# A nanobody against a Legionella DUF1840 protein

The surface this nanobody covers, on a DUF1840 domain-containing protein from Legionella, takes in an exposed strand, parts of two helices and a hydrophobic C-terminal tail. Every structure and binding effect we discuss is inferred by computation, not observed in an experiment.

The target: MLVTFRCDVYPDITMLDDVAIPLLKIMGHSGSVPGAIIAKDVPAALTRLKSAFKQENNSAELTISNPQSEEEDEDVSLETHAFPLIELFSCAAKEKCNILWDKGTKVPF

The starting nanobody: QVQLVESGGGLVQAGGSLRLSCAASGRGVDKLDMGWFRQAPGKERESVAAIRSDGGTTHYADSVKGRFTISRDNSKNTVYLQMNSLKPEDTAVYYCAAIDWYDRRYPLYREYWGQGTQVTVSS

Predicted starting complex, target first:
């Protein structure tokens, strides 16, 4: 399932729920889709997200395996896939914008 | 951050031609998957044409094949939609869109949309 994150000050970000839901839970959210984080809560959510990746030198428990591949090189790091979302949350925190997410549709083309 | 600005829309008689332009800023059009969508009143937005960043592979909706051509000019950082043999059914707001991929295999991407340009084809 695809999840699309939106705010007024950053382009929409689409990712798999295998990444989106764990990131939401790290930020202190239930991980339900659809959902929202109001502007005043965005800085705390961003802090939790950044702290999770800075706290431990390895993010092995934050790695999601690609179930459609047998190659180890295709394991997905939650940290590397979080960077676009950290950017979105950073912009929303600065501009005091709400963040919303819901089920994404297939890639536009 | 990418910004997309459409131009070239207008009123044209059936059988006529228009060329739409989508000027991009913030990233080279050769690094984006780009395309055109349209939305007629009371209808859902539909894909019209697309051009991929990886060598410029193109795709077209069946309703426009042979009449519309998508192209890219890297020196002007612009994508074009040449629309020939226009029909009243082509009347719609046309939107430029871009996909900026972080990962294609485990999908992670940003999407950008222009504000749209009106195309009206009179009979």
């Amino acid at each position: 399932m695809l999840v699309t994150f939106r705010c007024d000050v950053y382009p929409d970000i689409t990712m798999l729920d295998d990444v989106a839901i764990p990131l939401l839970k790290i930020m202190g959210h239930s991980g339900s889709v659809p959902g929202a984080i109001i502007a005043k809560d965005v800085p705390a959510a961003l802090t939790r997200l950044k702290s999770a990746f800075k706290q431990e030198n390895n993010s092995a428990e934050l790695t999601i395996s690609n179930p459609q591949s047998e190659e180890e090189d295709e394991d997905v790091s939650l940290e590397t896939h979080a960077f676009p979302l950290i950017e979105l949350f950073s912009c929303a925190a600065k501009e005091k914008c709400n963040i919303l997410w819901d089920k994404g549709t297939k890639v536009p083309f | 951050q990418v910004q997309l600005v459409e131009s070239g829309g207008g009123l044209v008689q059936a059988g006529g031609s228009l060329r739409l332009s989508c000027a991009a800023s913030g990233r080279g059009v050769d690094k984006l998957d780009m395309g055109w969508f349209r939305q007629a009143p009371g209808k859902e937005r539909e894909s019209v044409a697309a051009i991929r960043s990886d060598g410029g592979t193109t795709h077209y909706a069946d309703s426009v094949k042979g009449r519309f051509t998508i192209s890219r000019d890297n020196s002007k950082n612009t994508v074009y939609l040449q629309m020939n043999s226009l029909k009243p059914e082509d009347t719609a707001v046309y939107y430029c869109a871009a996909i900026d991929w972080y990962d294609r295999r485990y999908p992670l991407y940003r999407e950008y949309w222009g504000q749209g340009t009106q195309v009206t084809v009179s009979s």

We number each chain sequentially, without an antibody scheme. The binder's CDR3 runs along the target's strand at Asp12 and Thr14 and reaches helical residues His81, Pro84 and Glu87, while framework and CDR2 residues help cover the tail, Val107 to Phe109. Each variant is compared with the template, the leading design at that point.

## 1. Y112D

Y112D is expected to reduce affinity sharply. The binder's Tyr112, at the end of CDR3, rests on the target's Pro11; with aspartate, no reliable complex emerges. Aromatic rings stack well on proline, and this template may depend on that support.

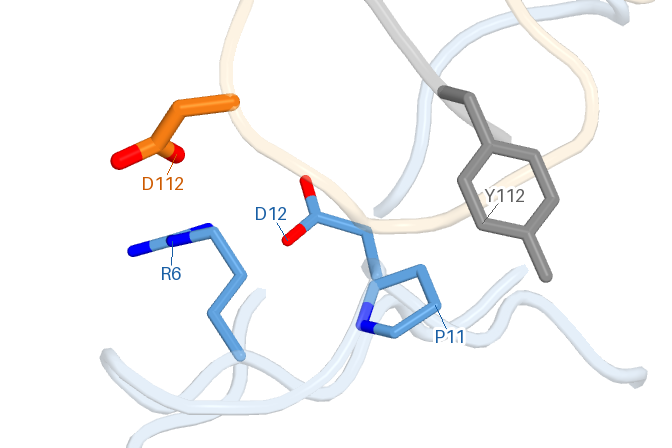
Y112D overlaid on the template's pose near target Arg6, Pro11 and Asp12, with the old side chain gray, the new one orange and the target's residues blue. Throughout, dashed lines are the polar contacts of just the one model drawn; the description keeps to bonds found in a majority of the models.

## 2. Y112N

With Y112N, we again expect a large loss of affinity. Asparagine is neutral, yet the binder's placement is still uncertain, so negative charge alone is unlikely to explain the aspartate result.

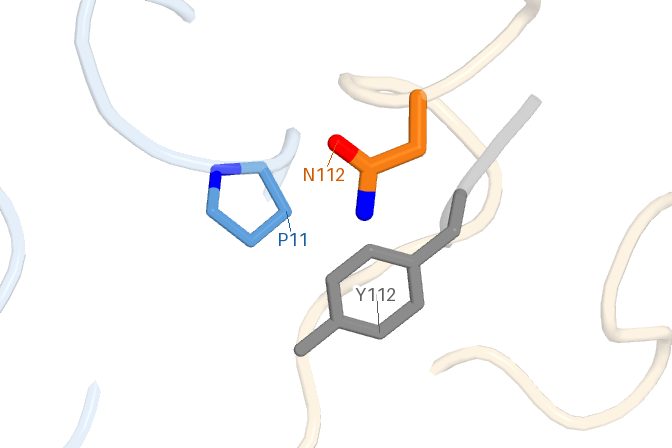
Y112N overlaid on the template's pose beside target Pro11.

## 3. Y102R

Y102R is expected to reduce affinity greatly. In CDR3, Tyr102 lies against the target's Pro84, and the arginine variant has no dependable pose. A charged group may suit this nonpolar spot poorly, even with the target's Glu87 nearby.

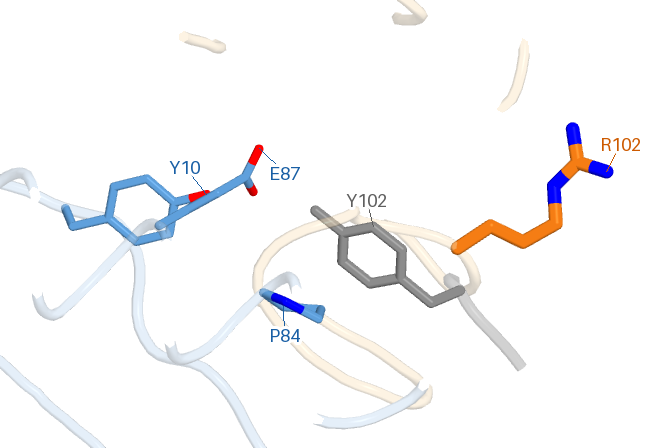
Y102R overlaid on the template's pose with target Tyr10, Pro84 and Glu87.

## 4. Y109G

Expected affinity is about the same with Y109G. The binder's Tyr109 makes a backbone hydrogen bond to target Thr14 and touches Thr14 and Val107. Glycine keeps no consistent contact, and the binder sits differently, so we cannot call the tyrosine dispensable in the original pose. The template stays.

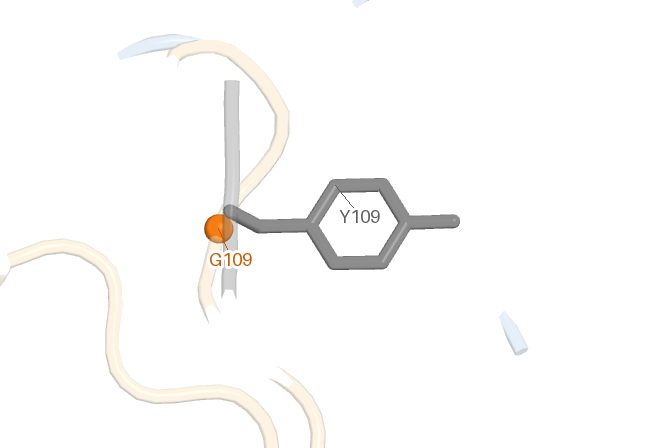
Y109G, with the old binder overlaid on the new pose and no target residue close enough to draw.

## 5. Y112Q

For Y112Q, the expectation is much lower affinity. Glutamine reaches farther than asparagine but also leaves the pose unresolved. In this template, none of the three polar replacements stands in for the ring on target Pro11.

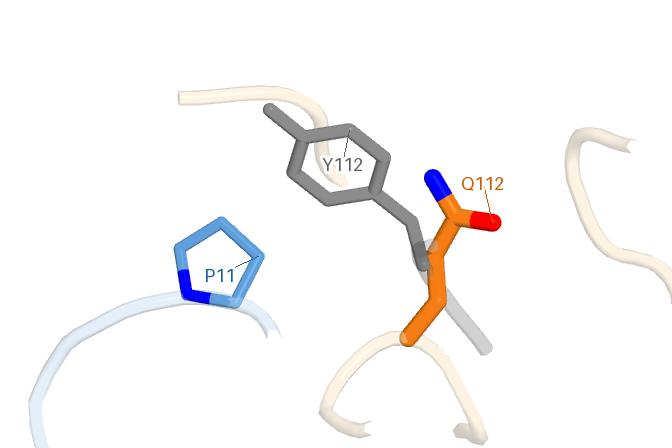
Y112Q overlaid on the template's pose next to target Pro11.

## 6. D33F

D33F is expected to reduce affinity substantially. Asp33, in CDR1, only grazes the target's Phe109. A second phenyl ring might seem a natural partner, but no trustworthy complex results, perhaps because there is too little room.

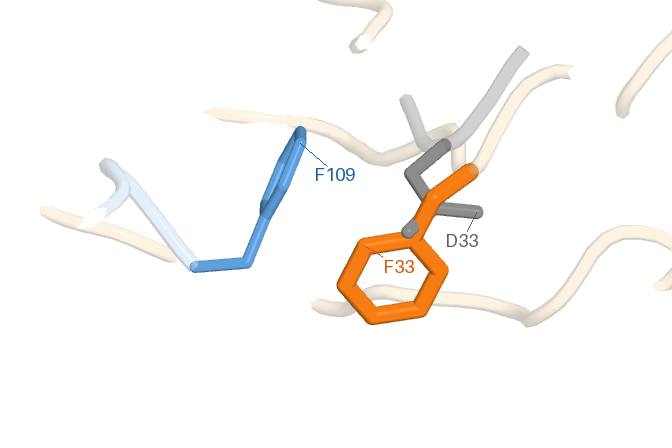
D33F beside target Phe109.

## 7. Y102L

Y102L is expected to enhance affinity. Leucine keeps the tyrosine's contact with target Pro84, so the contacts alone do not explain the gain. Taken with the arginine result, it suggests that a compact nonpolar side chain fits this helix face well. We carry Y102L forward in the template.

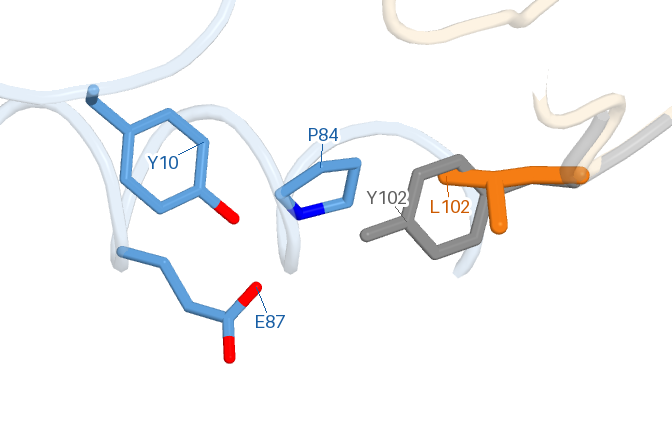
Y102L with target Tyr10, Pro84 and Glu87.

## 8. A98L

We expect A98L to reduce affinity markedly. Ala98, at the base of CDR3, just brushes the target's Phe109, and with leucine the pose becomes doubtful. The extra bulk may disturb the loop's footing.

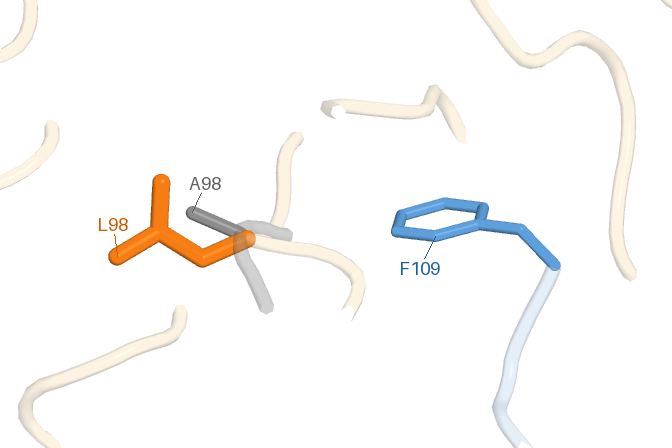
A98L overlaid on the template's pose near target Phe109.

## 9. L108I

A large drop in affinity is expected from L108I. The binder's Leu108, in CDR3, bridges target Met15, His81 and Pro84. Isoleucine keeps the first two but misses Pro84, and binder residues Ala97 and Glu111 lose touch with the tail. The two side chains are isomers, so shape probably matters here as well as hydrophobicity.

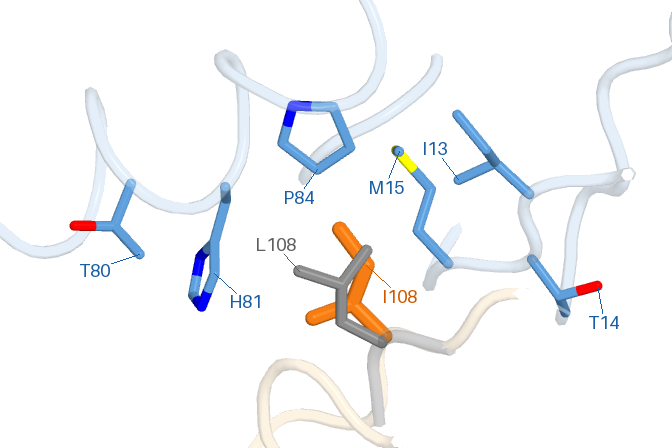
L108I among target Ile13, Thr14, Met15, Thr80, His81 and Pro84.

## 10. Y106L

Y106L is expected to reduce affinity considerably. Tyr106, in CDR3, spans target Leu16, Asp18, Val19 and His81; leucine reaches only His81. The binder's Asp103 also lets go of His81, and its Glu111 leaves target Pro108. In this template, the ring may steady the surrounding loop.

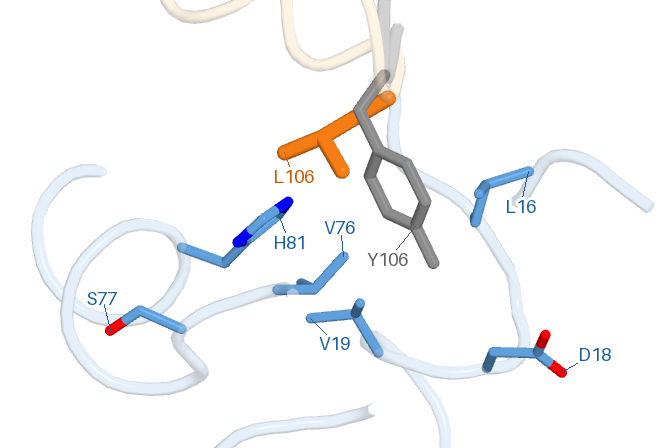
Y106L with target Leu16, Asp18, Val19, Val76, Ser77 and His81.

## 11. R110W

With R110W, expected affinity falls steeply. Arg110, in CDR3, lies against target Tyr10, hydrogen-bonds to it and forms a salt bridge with Glu87. Tryptophan cannot supply that positive charge, which may be why the variant finds no convincing pose.

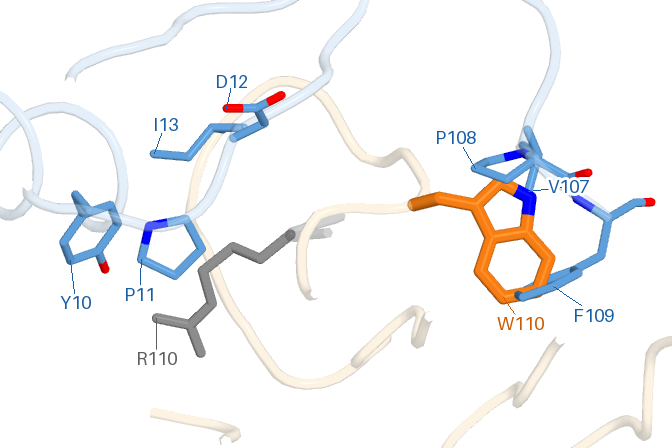
R110W overlaid on the template's pose with target Tyr10 to Ile13 and Val107 to Phe109.

## 12. Y106I

Y106I is also expected to reduce affinity heavily. Like leucine, isoleucine retains only target His81, and the same contacts from binder Asp103 and Glu111 disappear. Being hydrophobic is apparently not enough to replace this tyrosine.

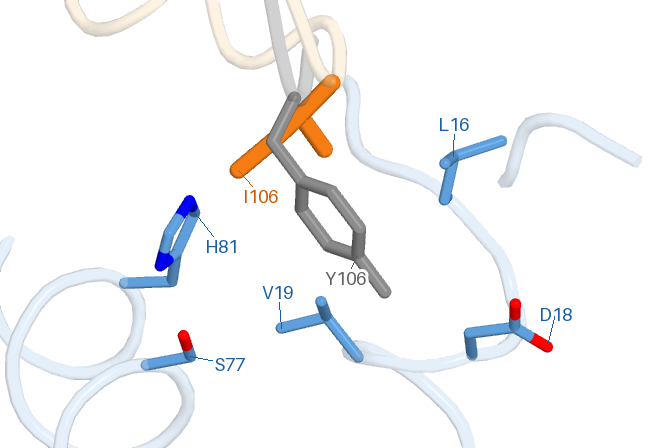
Y106I with target Leu16, Asp18, Val19, Ser77 and His81.

## 13. Y106E

We expect far lower affinity from Y106E. Glutamate hydrogen-bonds to target Ser77 and His81, and binder Asp33 now meets the target's Phe109. But the tyrosine's broad coverage goes, along with those same Asp103 and Glu111 contacts. A negative charge near target Asp18 may add to the cost.

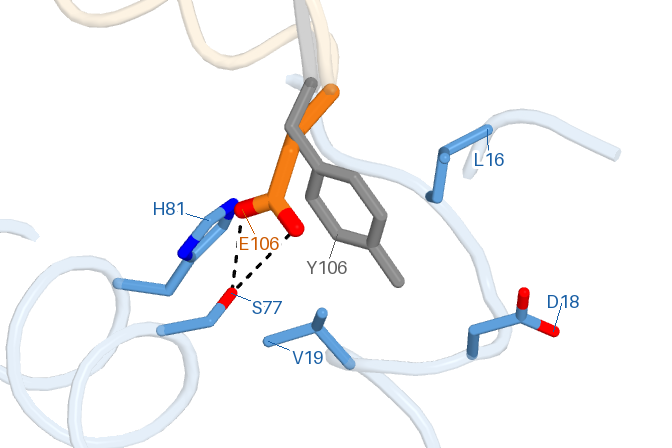
Y106E with target Leu16, Asp18, Val19, Ser77 and His81.

## 14. D103Y

D103Y is expected to reduce affinity severely. Asp103, in CDR3, touches and hydrogen-bonds to the target's His81; with tyrosine, the complex cannot be placed reliably. A short carboxylate plausibly suits the histidine better than a bulky ring does.

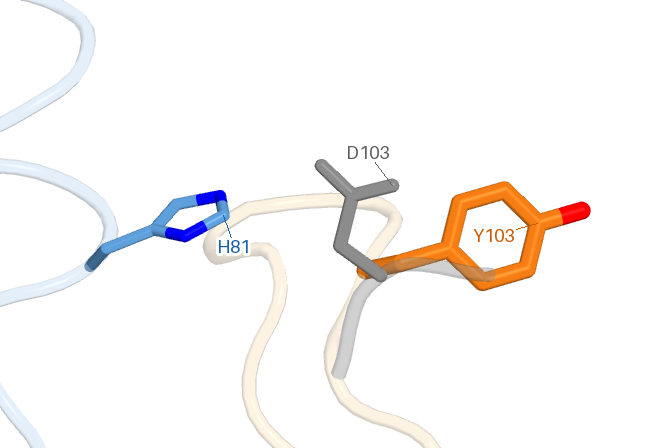
D103Y overlaid on the template's pose beside target His81.

## 15. L108P

The expected effect of L108P is a major loss of affinity, with an uncertain pose. Proline lacks leucine's reach toward target Met15, His81 and Pro84. It also constrains the backbone just before the binder's Tyr109 pairs with the target strand.

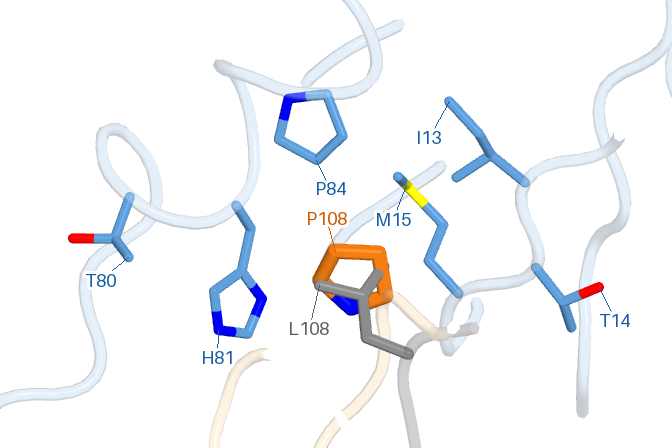
L108P among target Ile13, Thr14, Met15, Thr80, His81 and Pro84.

## 16. E111M

E111M is expected to enhance affinity. Glu111, in CDR3, makes a backbone hydrogen bond to target Asp12, but this brings two negative side chains together. Methionine keeps the bond, removes the like charge and contacts target Val107 instead of Pro108.

The tail's contacts shift too: binder Phe37 loses target Pro108 and Phe109, and Ala97 loses Phe109, while in CDR2 Ala50 gains Pro108, and Arg52 and Thr57 gain Phe109. Both charge relief and repacking may contribute. E111M joins Y102L in the template.

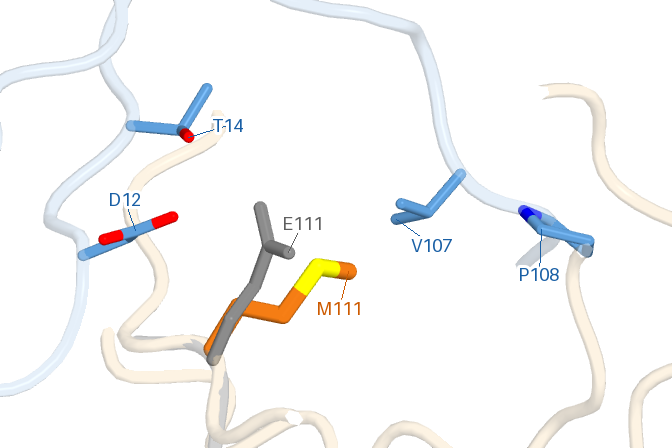
E111M with target Asp12, Thr14, Val107 and Pro108.

## 17. I99P

I99P is expected to reduce affinity by a wide margin. Ile99, in CDR3, sits against target Val107, whereas proline holds no lasting contact. Binder Ala50 and Thr57 lose their hold on the tail, and Arg110 slips from target Pro11. Isoleucine likely helps seat the tail, though proline's backbone restriction could also matter.

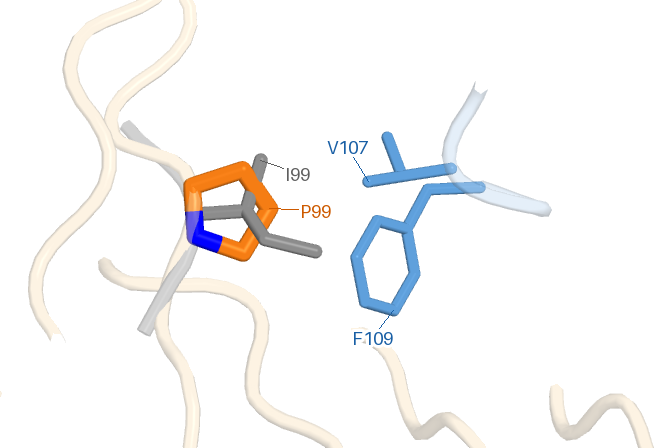
I99P near target Val107 and Phe109.

## 18. Y106Q

Y106Q is expected to leave affinity essentially unchanged, and we keep the template. Glutamine retains target His81 but gives up Leu16 and Val19. Binder Asp103 loses its hydrogen bond to His81 and Arg110 loses target Ile13, while Asp33 gains target Phe109.

Similar losses accompanied large penalties earlier, so the contacts do not explain this tolerance. Either glutamine or the updated template could be responsible.

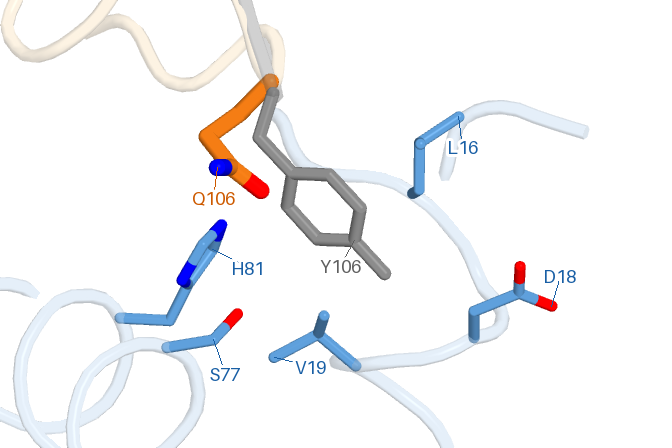
Y106Q with target Leu16, Asp18, Val19, Ser77 and His81.

## 19. Y112D

On the current template, Y112D brings little change in expected affinity and is not adopted. Aspartate still touches target Pro11, and binder Gln1 joins it there, while Arg110 loses target Pro11 and Ile13. This same mutation was very costly at the start. With Y102L and E111M present, the interface seems less reliant on the ring.

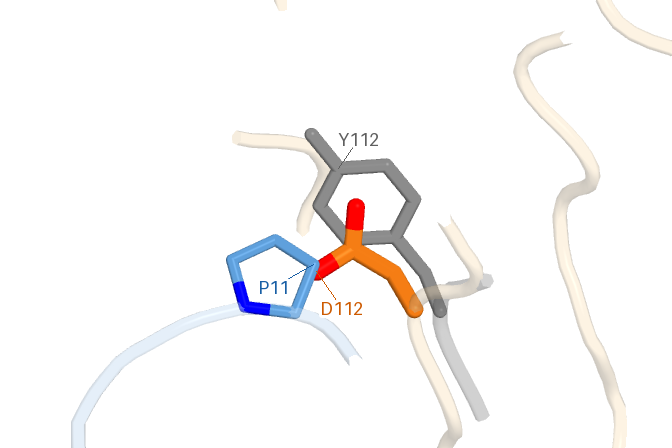
Y112D beside target Pro11.

## What this target wants

The best design overall is Y102L+E111M, with a confidently modelled interface and much higher expected affinity than the starting nanobody.

Its sequence: QVQLVESGGGLVQAGGSLRLSCAASGRGVDKLDMGWFRQAPGKERESVAAIRSDGGTTHYADSVKGRFTISRDNSKNTVYLQMNSLKPEDTAVYYCAAIDWLDRRYPLYRMYWGQGTQVTVSS

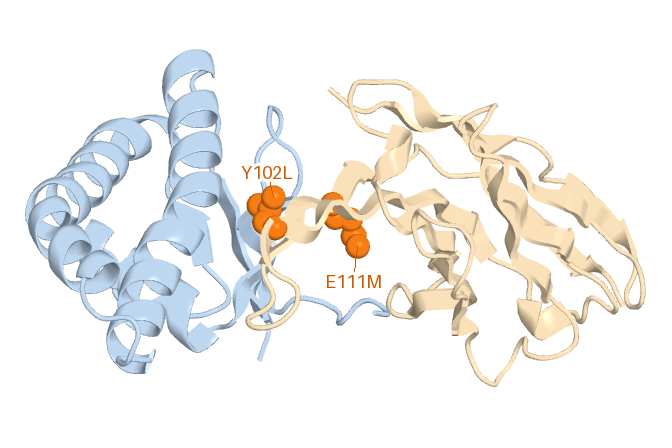
The final complex, with the target pale blue, the binder pale orange and the side chains that differ from the start as orange spheres.

The predictions favor a CDR3 that pairs its backbone with target Asp12 and Thr14, through binder positions 111 and 109. At 111, they prefer uncharged methionine to a glutamate beside Asp12. Binder Met111 and Ile99 then give target Val107 nonpolar partners, while CDR2 covers the rest of the tail.

On the helical side, they favor leucine at binder positions 102 and 108 against target Pro84, Asp103 for target His81, and Arg110 for target Tyr10 and Glu87. Tyrosine remains the safest choice at 106 and 112, although the final design tolerates glutamine at 106 or aspartate at 112.

They disfavor added bulk at binder positions 33, 98 and 103, arginine at 102, tryptophan at 110, proline at 99 or 108, and even isoleucine at 108. Leucine, isoleucine and glutamate all fare poorly at 106. And as position 112 shows, a mutation's predicted effect can depend on the template that carries it.